# A minibinder for a YqcC-like domain

Our target is a YqcC-like domain-containing protein from Pseudomonadota.

Target sequence: MDNQHMFQLMRELEQEMRTLGLWSGMPPSAEAMSSVMPFMYDTLRFHEWLQWVFVPRTQALMDAGRPLPGNCHIHPLAEHELARLDLESGKLLEIILRIDNTMNMDHEDQTE

Starting minibinder sequence: SEEDLKEFERIKKLLESMPEDEQPEVIEKITDELIKAGKYEVLRRLKKLLARKYAESDSWRFQNAIGLAYEKILQFFEDKGLSPFPD

Every structure and binding effect here is a model's prediction, and experiments might tell a different story.

## Helices 3 and 4 of the binder

We begin with a candidate that changes alanine 51 to leucine and glutamate 71 to glutamine. Compared with the starting design, our reference, it shows a large predicted loss of affinity. In the reference, Ala51 on helix 3 rests against the target's Ala60 and Asp63, while Glu71 on helix 4 lies against the target's Trp23, Trp52 and Pro56. The candidate cannot be placed reliably on the target, so we have no new contacts to read. Leucine may be too bulky for a spot that alanine fills, but we cannot separate the two mutations.

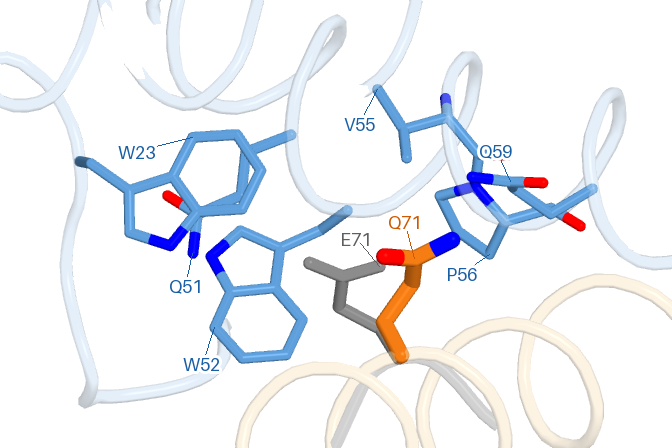
Glutamate 71 to glutamine, laid onto the reference pose near the target's Trp23, Trp52 and Pro56, with the old side chain gray, the new one orange and target residues blue. Each close-up shows one of several predicted models, with close polar atoms joined by dashes; the discussion ignores those that don't recur across predictions.

Now take asparagine 64 to aspartate, on helix 4. The complex is likely much looser than with the reference. Asn64 touches the target's Met33 and hydrogen-bonds to its backbone, whereas with aspartate no dependable binding mode emerges. The two side chains have nearly the same shape, but asparagine can donate a hydrogen bond and charged aspartate cannot. That is a plausible explanation if the partner is a backbone carbonyl.

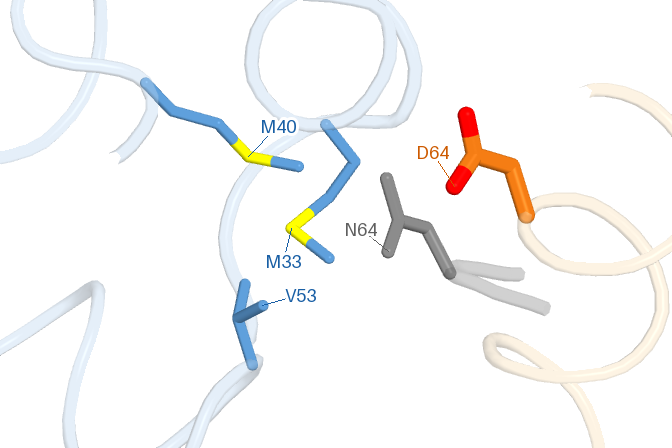
Asparagine 64 to aspartate, with the target's Met33, Met40 and Val53.

Introducing leucine 74 to lysine, further along the same helix, sharply lowers the predicted affinity. Leu74 leans on the target's Gln59. Lysine hydrogen-bonds to that glutamine and forms a salt bridge with the target's Glu14, and the binder's Asn64 picks up the target's Met40. But look elsewhere: the binder's Lys48 and Asp79 lose their salt bridges to the target's Asp63 and Arg18, and its Phe85 leaves the target's Phe7. In this design, the distant losses seem to outweigh the local gains.

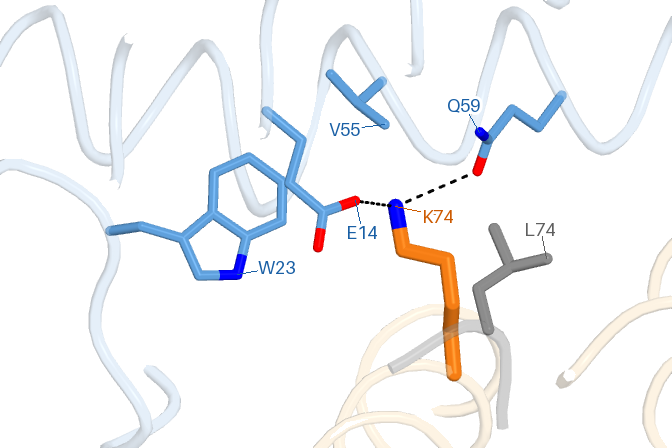
Leucine 74 to lysine, with the target's Glu14, Trp23 and Gln59.

Our next mutation, isoleucine 66 to valine, is predicted to make the binder bind much worse. Neither side chain at this helix 4 position keeps a steady contact with the target, and the only change at the interface is that the binder's Asn64 again meets the target's Met40. The contacts do not explain the result. Perhaps the missing methyl group matters to the binder's own packing.

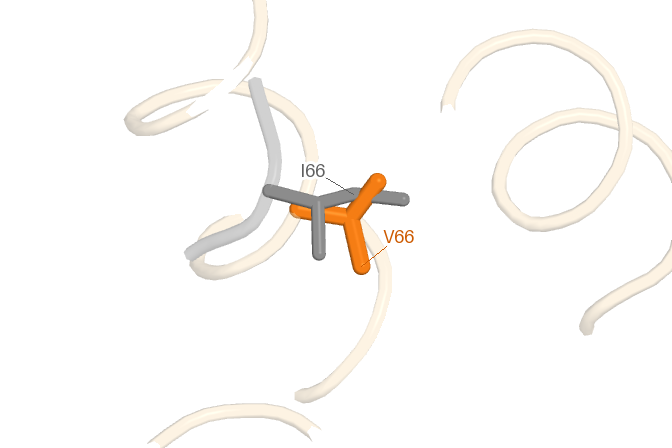
Isoleucine 66 to valine, with no target residue close enough to be drawn.

For glutamate 78 to aspartate, no effect on affinity is expected. The binder's Glu78, on helix 4, forms a salt bridge with the target's Arg11, but also sits near the like charge of the target's Glu14. The shorter aspartate gives up the bridge and keeps the unwelcome neighbor. We can infer that this bridge contributes little, and the starting design remains our reference.

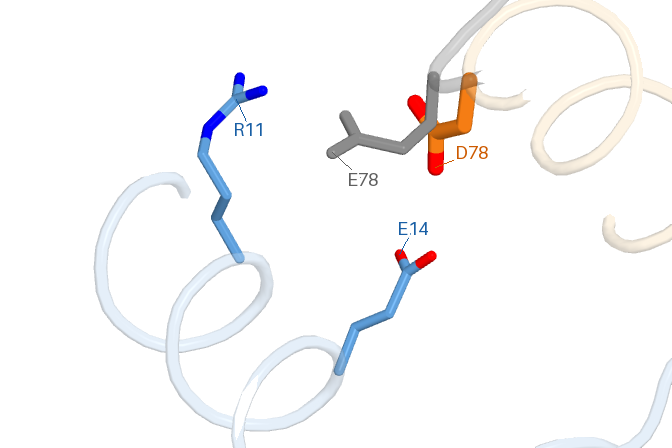
Glutamate 78 to aspartate, with the target's Arg11 and Glu14.

## The surface around the target's Pro56

Consider glycine 67 to leucine. Relative to the reference, this candidate shows a predicted gain in affinity. Gly67, on helix 4, only grazes the target's Pro56, while leucine reaches its Val53, Pro56 and Arg57. Nearby, the binder's Tyr54 gains contact with the target's Leu61, and its Glu71 with the target's Gln51. Leucine probably fills an empty space with nonpolar surface, and it also suits a helix better than flexible glycine does. We carry Leu67 forward in a new reference.

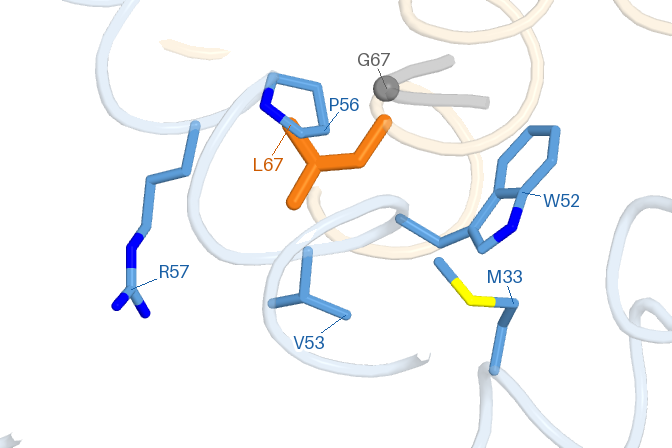
Glycine 67 to leucine, with the target's Val53, Pro56 and Arg57.

Next we pair leucine 67 to methionine with phenylalanine 85 to valine. The resulting complex is likely far looser than with the reference. Leu67 covers the patch we just saw, and Phe85, in the binder's terminal loop, touches the target's Phe7. The candidate has no trustworthy position on the target. Methionine is more flexible than leucine, and valine has neither the ring nor the reach of phenylalanine, so either mutation could be responsible.

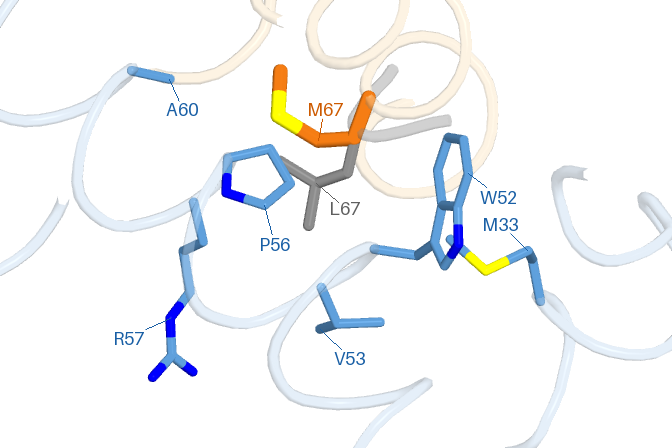
Leucine 67 to methionine, with the target's Val53, Pro56 and Arg57.

Introducing lysine 47 to arginine together with leucine 74 to tyrosine leaves the predicted affinity about where it is. On helix 3, position 47 trades a salt bridge with the target's Asp63 for a hydrogen bond to its Gln59. Position 74 leaves that same glutamine to lie against the target's Glu14 and hydrogen-bond to it, and the binder's Glu71 loses touch with the target's Gln51. These exchanges may simply balance out. We keep the reference.

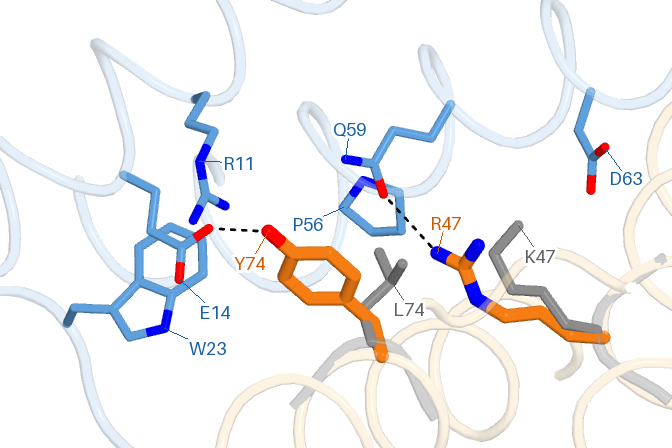
Leucine 74 to tyrosine and lysine 47 to arginine, with the target's Glu14, Gln59 and Asp63.

We return to asparagine 64 to aspartate, now with Leu67 present, and it is predicted to make the binder bind worse. This time the loss is less severe, and we have a pose to inspect. Both side chains touch the target's Met40, but only asparagine hydrogen-bonds to the backbone of its Met33. That supports the idea that this position needs a donor.

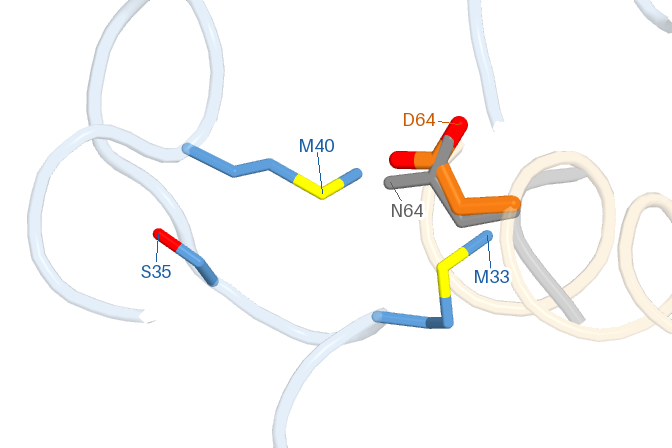
Asparagine 64 to aspartate, beside the target's Met33, Ser35 and Met40.

## Facing the target's Ala60 and Asp63

The expected effect of tyrosine 70 to phenylalanine is strongly detrimental. The binder's Tyr70, on helix 4, spreads across the target's Pro56, Gln59 and Ala60 and hydrogen-bonds to its Asp63. With phenylalanine, the binding mode becomes uncertain. Since the only difference is a hydroxyl group, the bond to Asp63 is probably an important anchor.

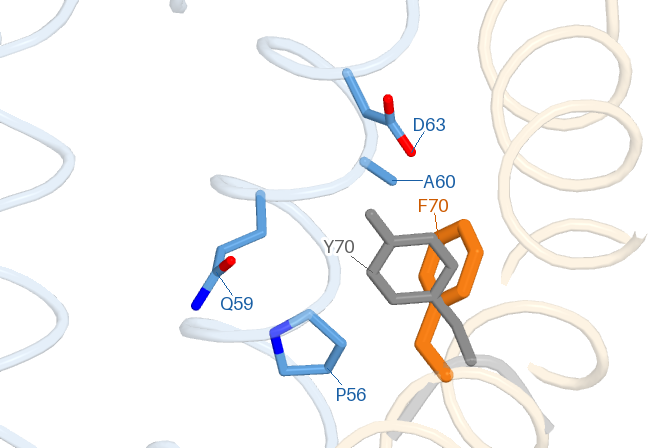
Tyrosine 70 to phenylalanine, laid onto the reference pose by the target's Pro56, Gln59, Ala60 and Asp63.

Another candidate combines asparagine 64 to histidine with tyrosine 70 to phenylalanine. Against the reference, it shows a large computed loss of affinity. The reference uses these positions to hydrogen-bond to the target's Met33 backbone and Asp63, and the candidate finds no convincing pose. Phenylalanine alone already gives such a result, so we learn little about histidine.

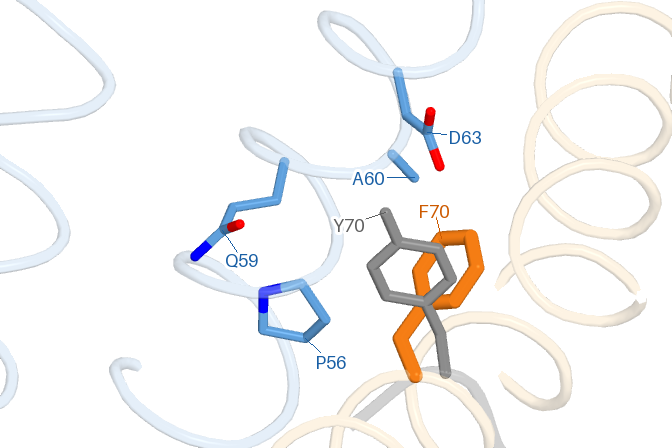
Tyrosine 70 to phenylalanine in the double mutant, overlaid on the reference pose with the target's Pro56, Gln59, Ala60 and Asp63.

What about tyrosine 70 to glutamate? This complex is likely much looser than with the reference. Again there is no reliable arrangement to examine. Glutamate removes the ring that covers the target's Pro56 and Ala60, and would bring a negative charge toward its Asp63. Taken with the phenylalanine result, this suggests that the site wants a ring and a hydrogen-bond donor together.

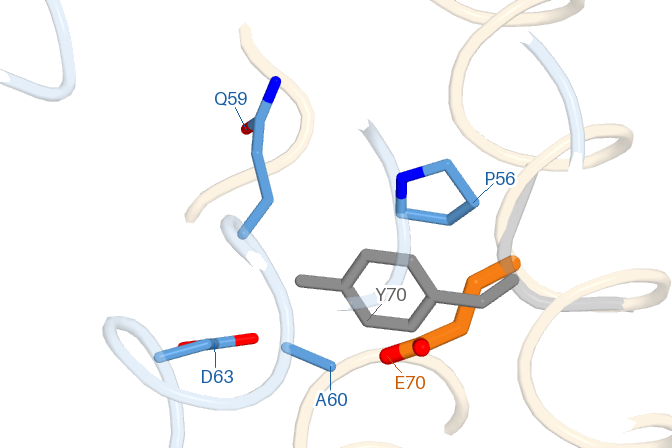
Tyrosine 70 to glutamate, laid onto the reference pose near the target's Pro56, Gln59, Ala60 and Asp63.

Introducing alanine 51 to arginine along with tryptophan 60 to tyrosine greatly lowers the predicted affinity. In the reference, the binder's Ala51 fits against the target's Ala60 and Asp63, and its Trp60, on helix 4, lies on the target's Ser34, Ser35 and Val36. The candidate cannot be positioned with confidence. Both candidates that enlarge position 51 fare badly, which hints at crowding, although each carries a second mutation.

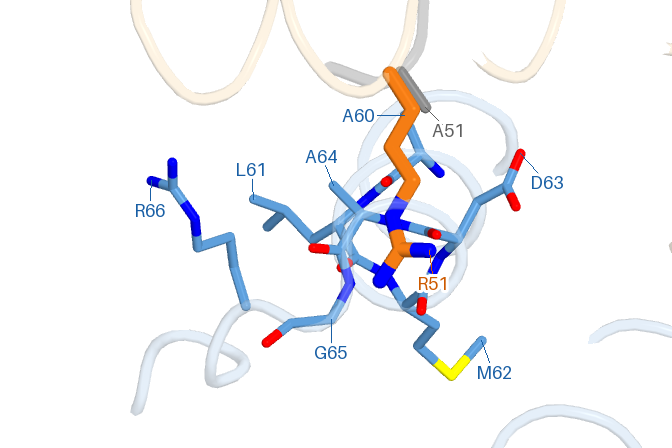
Alanine 51 to arginine, overlaid on the reference pose with the target's Ala60, Asp63 and Ala64.

## The target's Trp52 and the edges of the interface

Here is glutamate 71 to alanine, which is predicted to make the binder bind better. Glu71 lies against the target's Gln51, Trp52 and Pro56, and alanine keeps the tryptophan and proline contacts. The binder's Gln75 now hydrogen-bonds to the target's Gln51 and its Leu68 reaches the target's Ala30, although its Tyr54 loses the target's Ala60. Plausibly, a small nonpolar group avoids burying a charge and lets its neighbors settle in. Glutamine, which we saw only in a double mutant, would also remove the charge but keep the bulk. Ala71 joins the reference.

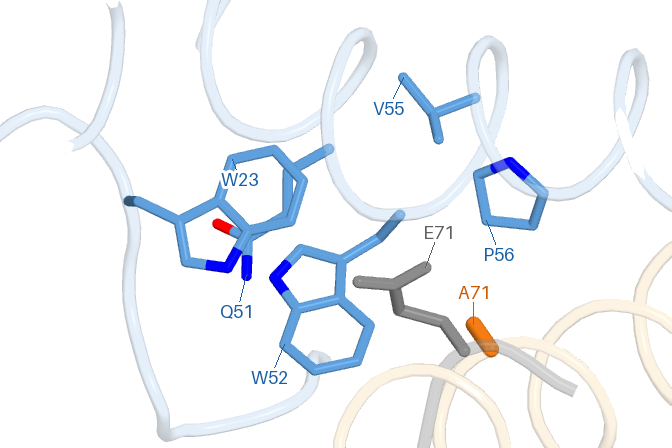
Glutamate 71 to alanine, with the target's Gln51, Trp52 and Pro56.

For alanine 55 to arginine, the predicted effect on affinity is very unfavorable. Ala55, on helix 3, touches the target's Arg66 and hydrogen-bonds to it through its own backbone. Arginine keeps both interactions, and adds packing and a hydrogen bond to the backbone at the target's Ala64, which the binder's Ala51 now touches too. However, the bond from the binder's Gln75 to the target's Gln51 disappears. That loss, or placing one arginine beside another, may be the cost; the added contacts do not account for the outcome.

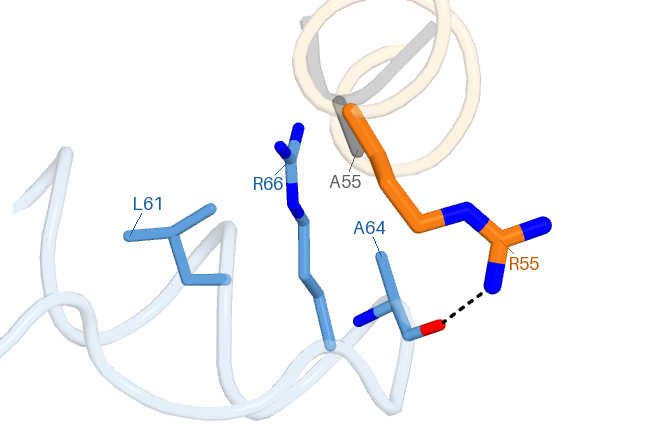
Alanine 55 to arginine, with the target's Leu61, Ala64 and Arg66.

Now we combine isoleucine 35 to methionine with lysine 72 to isoleucine. Compared with the reference, the candidate shows a modelled gain in affinity. Position 35, on helix 2, has no steady target contact with either side chain. Position 72, on helix 4, touches the target's Pro27 before and after, while the binder's Leu74 loses a contact with the target's Pro56. Nonpolar isoleucine may suit a proline ring better than lysine does, but methionine could be acting through the binder's fold, so neither gets sole credit. Both go into the new reference.

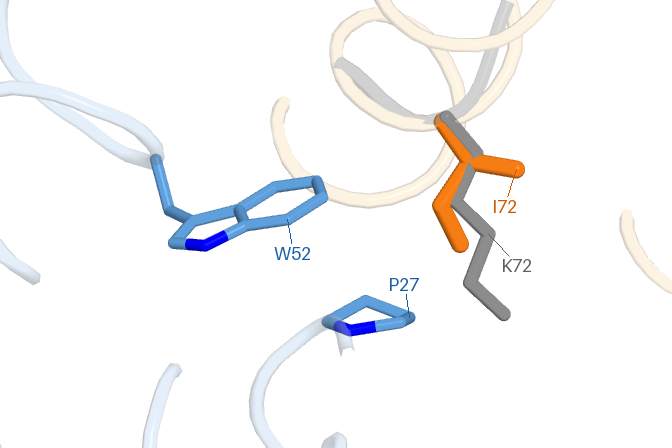
Lysine 72 to isoleucine, with the target's Pro27 and Trp52.

With aspartate 21 to glutamate and leucine 74 to lysine, the complex is likely about as tight as with the reference. Position 21, on helix 2, makes no lasting target contact either way. Lys74 keeps leucine's contact with the target's Gln59 and adds a salt bridge to its Glu14, while the binder's Gln75 gains a hydrogen bond to the backbone of the target's Ser24. The distant losses we saw earlier with lysine do not recur, so its effect seems to depend on the surrounding design. The reference stands.

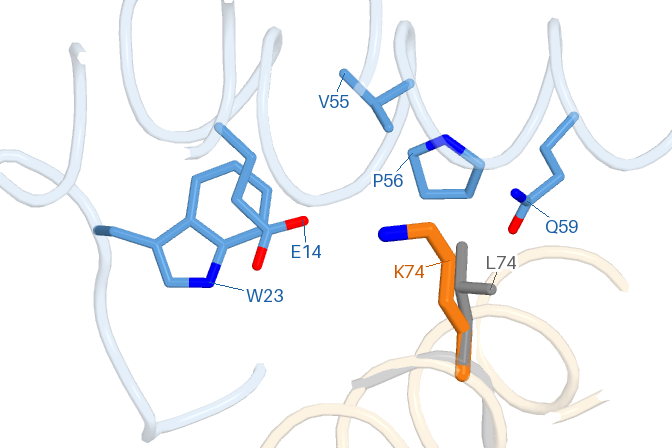
Leucine 74 to lysine, with the target's Glu14, Pro56 and Gln59.

Introducing alanine 65 to leucine keeps the predicted affinity roughly unchanged. Ala65, on helix 4, has no steady contact with the target, whereas leucine reaches the target's Ala30. A small contact at the rim probably buries too little surface to matter, and we do not carry it forward.

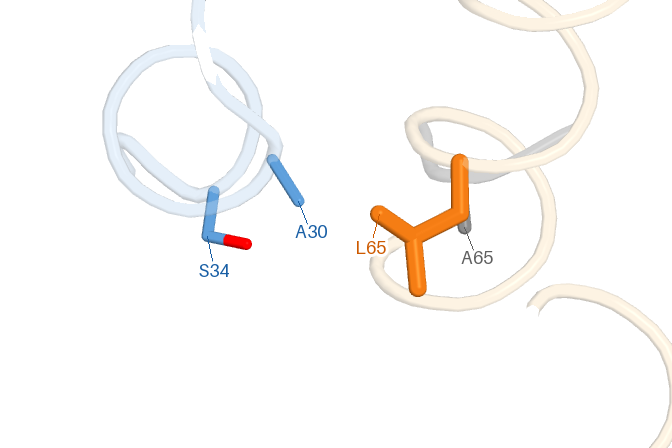
Alanine 65 to leucine, with the target's Ala30 and Ser34.

## What this target wants

The best design overall carries four mutations: glycine 67 to leucine, glutamate 71 to alanine, isoleucine 35 to methionine and lysine 72 to isoleucine. It is predicted to bind far better than the starting design, with a confidently modelled interface.

Its sequence is: SEEDLKEFERIKKLLESMPEDEQPEVIEKITDELMKAGKYEVLRRLKKLLARKYAESDSWRFQNAILLAYAIILQFFEDKGLSPFPD

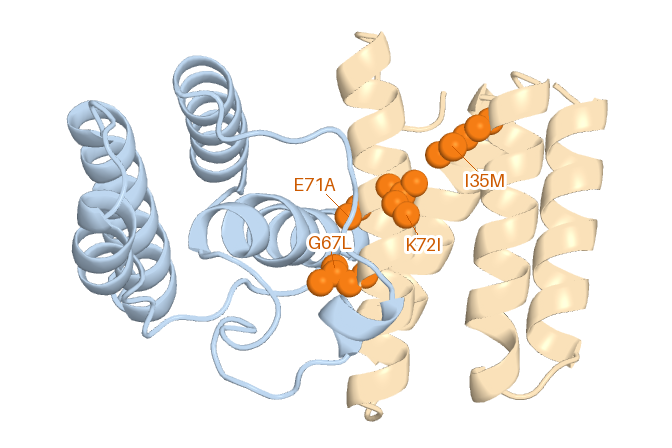
The whole final complex, with the target pale blue, the binder pale orange and the side chains that differ from the start as orange spheres.

The predictions favor a nonpolar face on the binder's helix 4, built around the target's Pro56. That means leucine at position 67 to cover the target's Val53, Pro56 and Arg57, and a small, uncharged side chain at 71 against its Trp52. The binder's Leu68 and Ile72 extend this face to the target's Ala30, Met33 and Pro27, though neither is tested alone.

Around that face, they favor well-placed hydrogen bonds: tyrosine at 70 for the target's Asp63, and asparagine at 64 for its Met33 backbone. The binder's Gln75 adds bonds to the target's Trp23 and Gln51. On helix 3, the best design keeps Lys47 and Lys48 paired with the target's Asp63, Tyr54 against its Arg57 and Leu61, and small alanines at 51 and 55. At the far end, the binder's Asp79 and Phe85 meet the target's Arg18 and Phe7.

The predictions argue against acidic side chains at binder positions 64, 70 and 71, removing the hydroxyl at 70, arginine at 55 and, less certainly, bulk at 51. They also favor keeping isoleucine at 66, even though it makes no steady contact with the target. Extra contacts from positions 65 and 74 bring no predicted benefit. What they reward most clearly is filling the space beside the target's Pro56 and keeping charge off its Trp52, with the anchoring hydrogen bonds intact.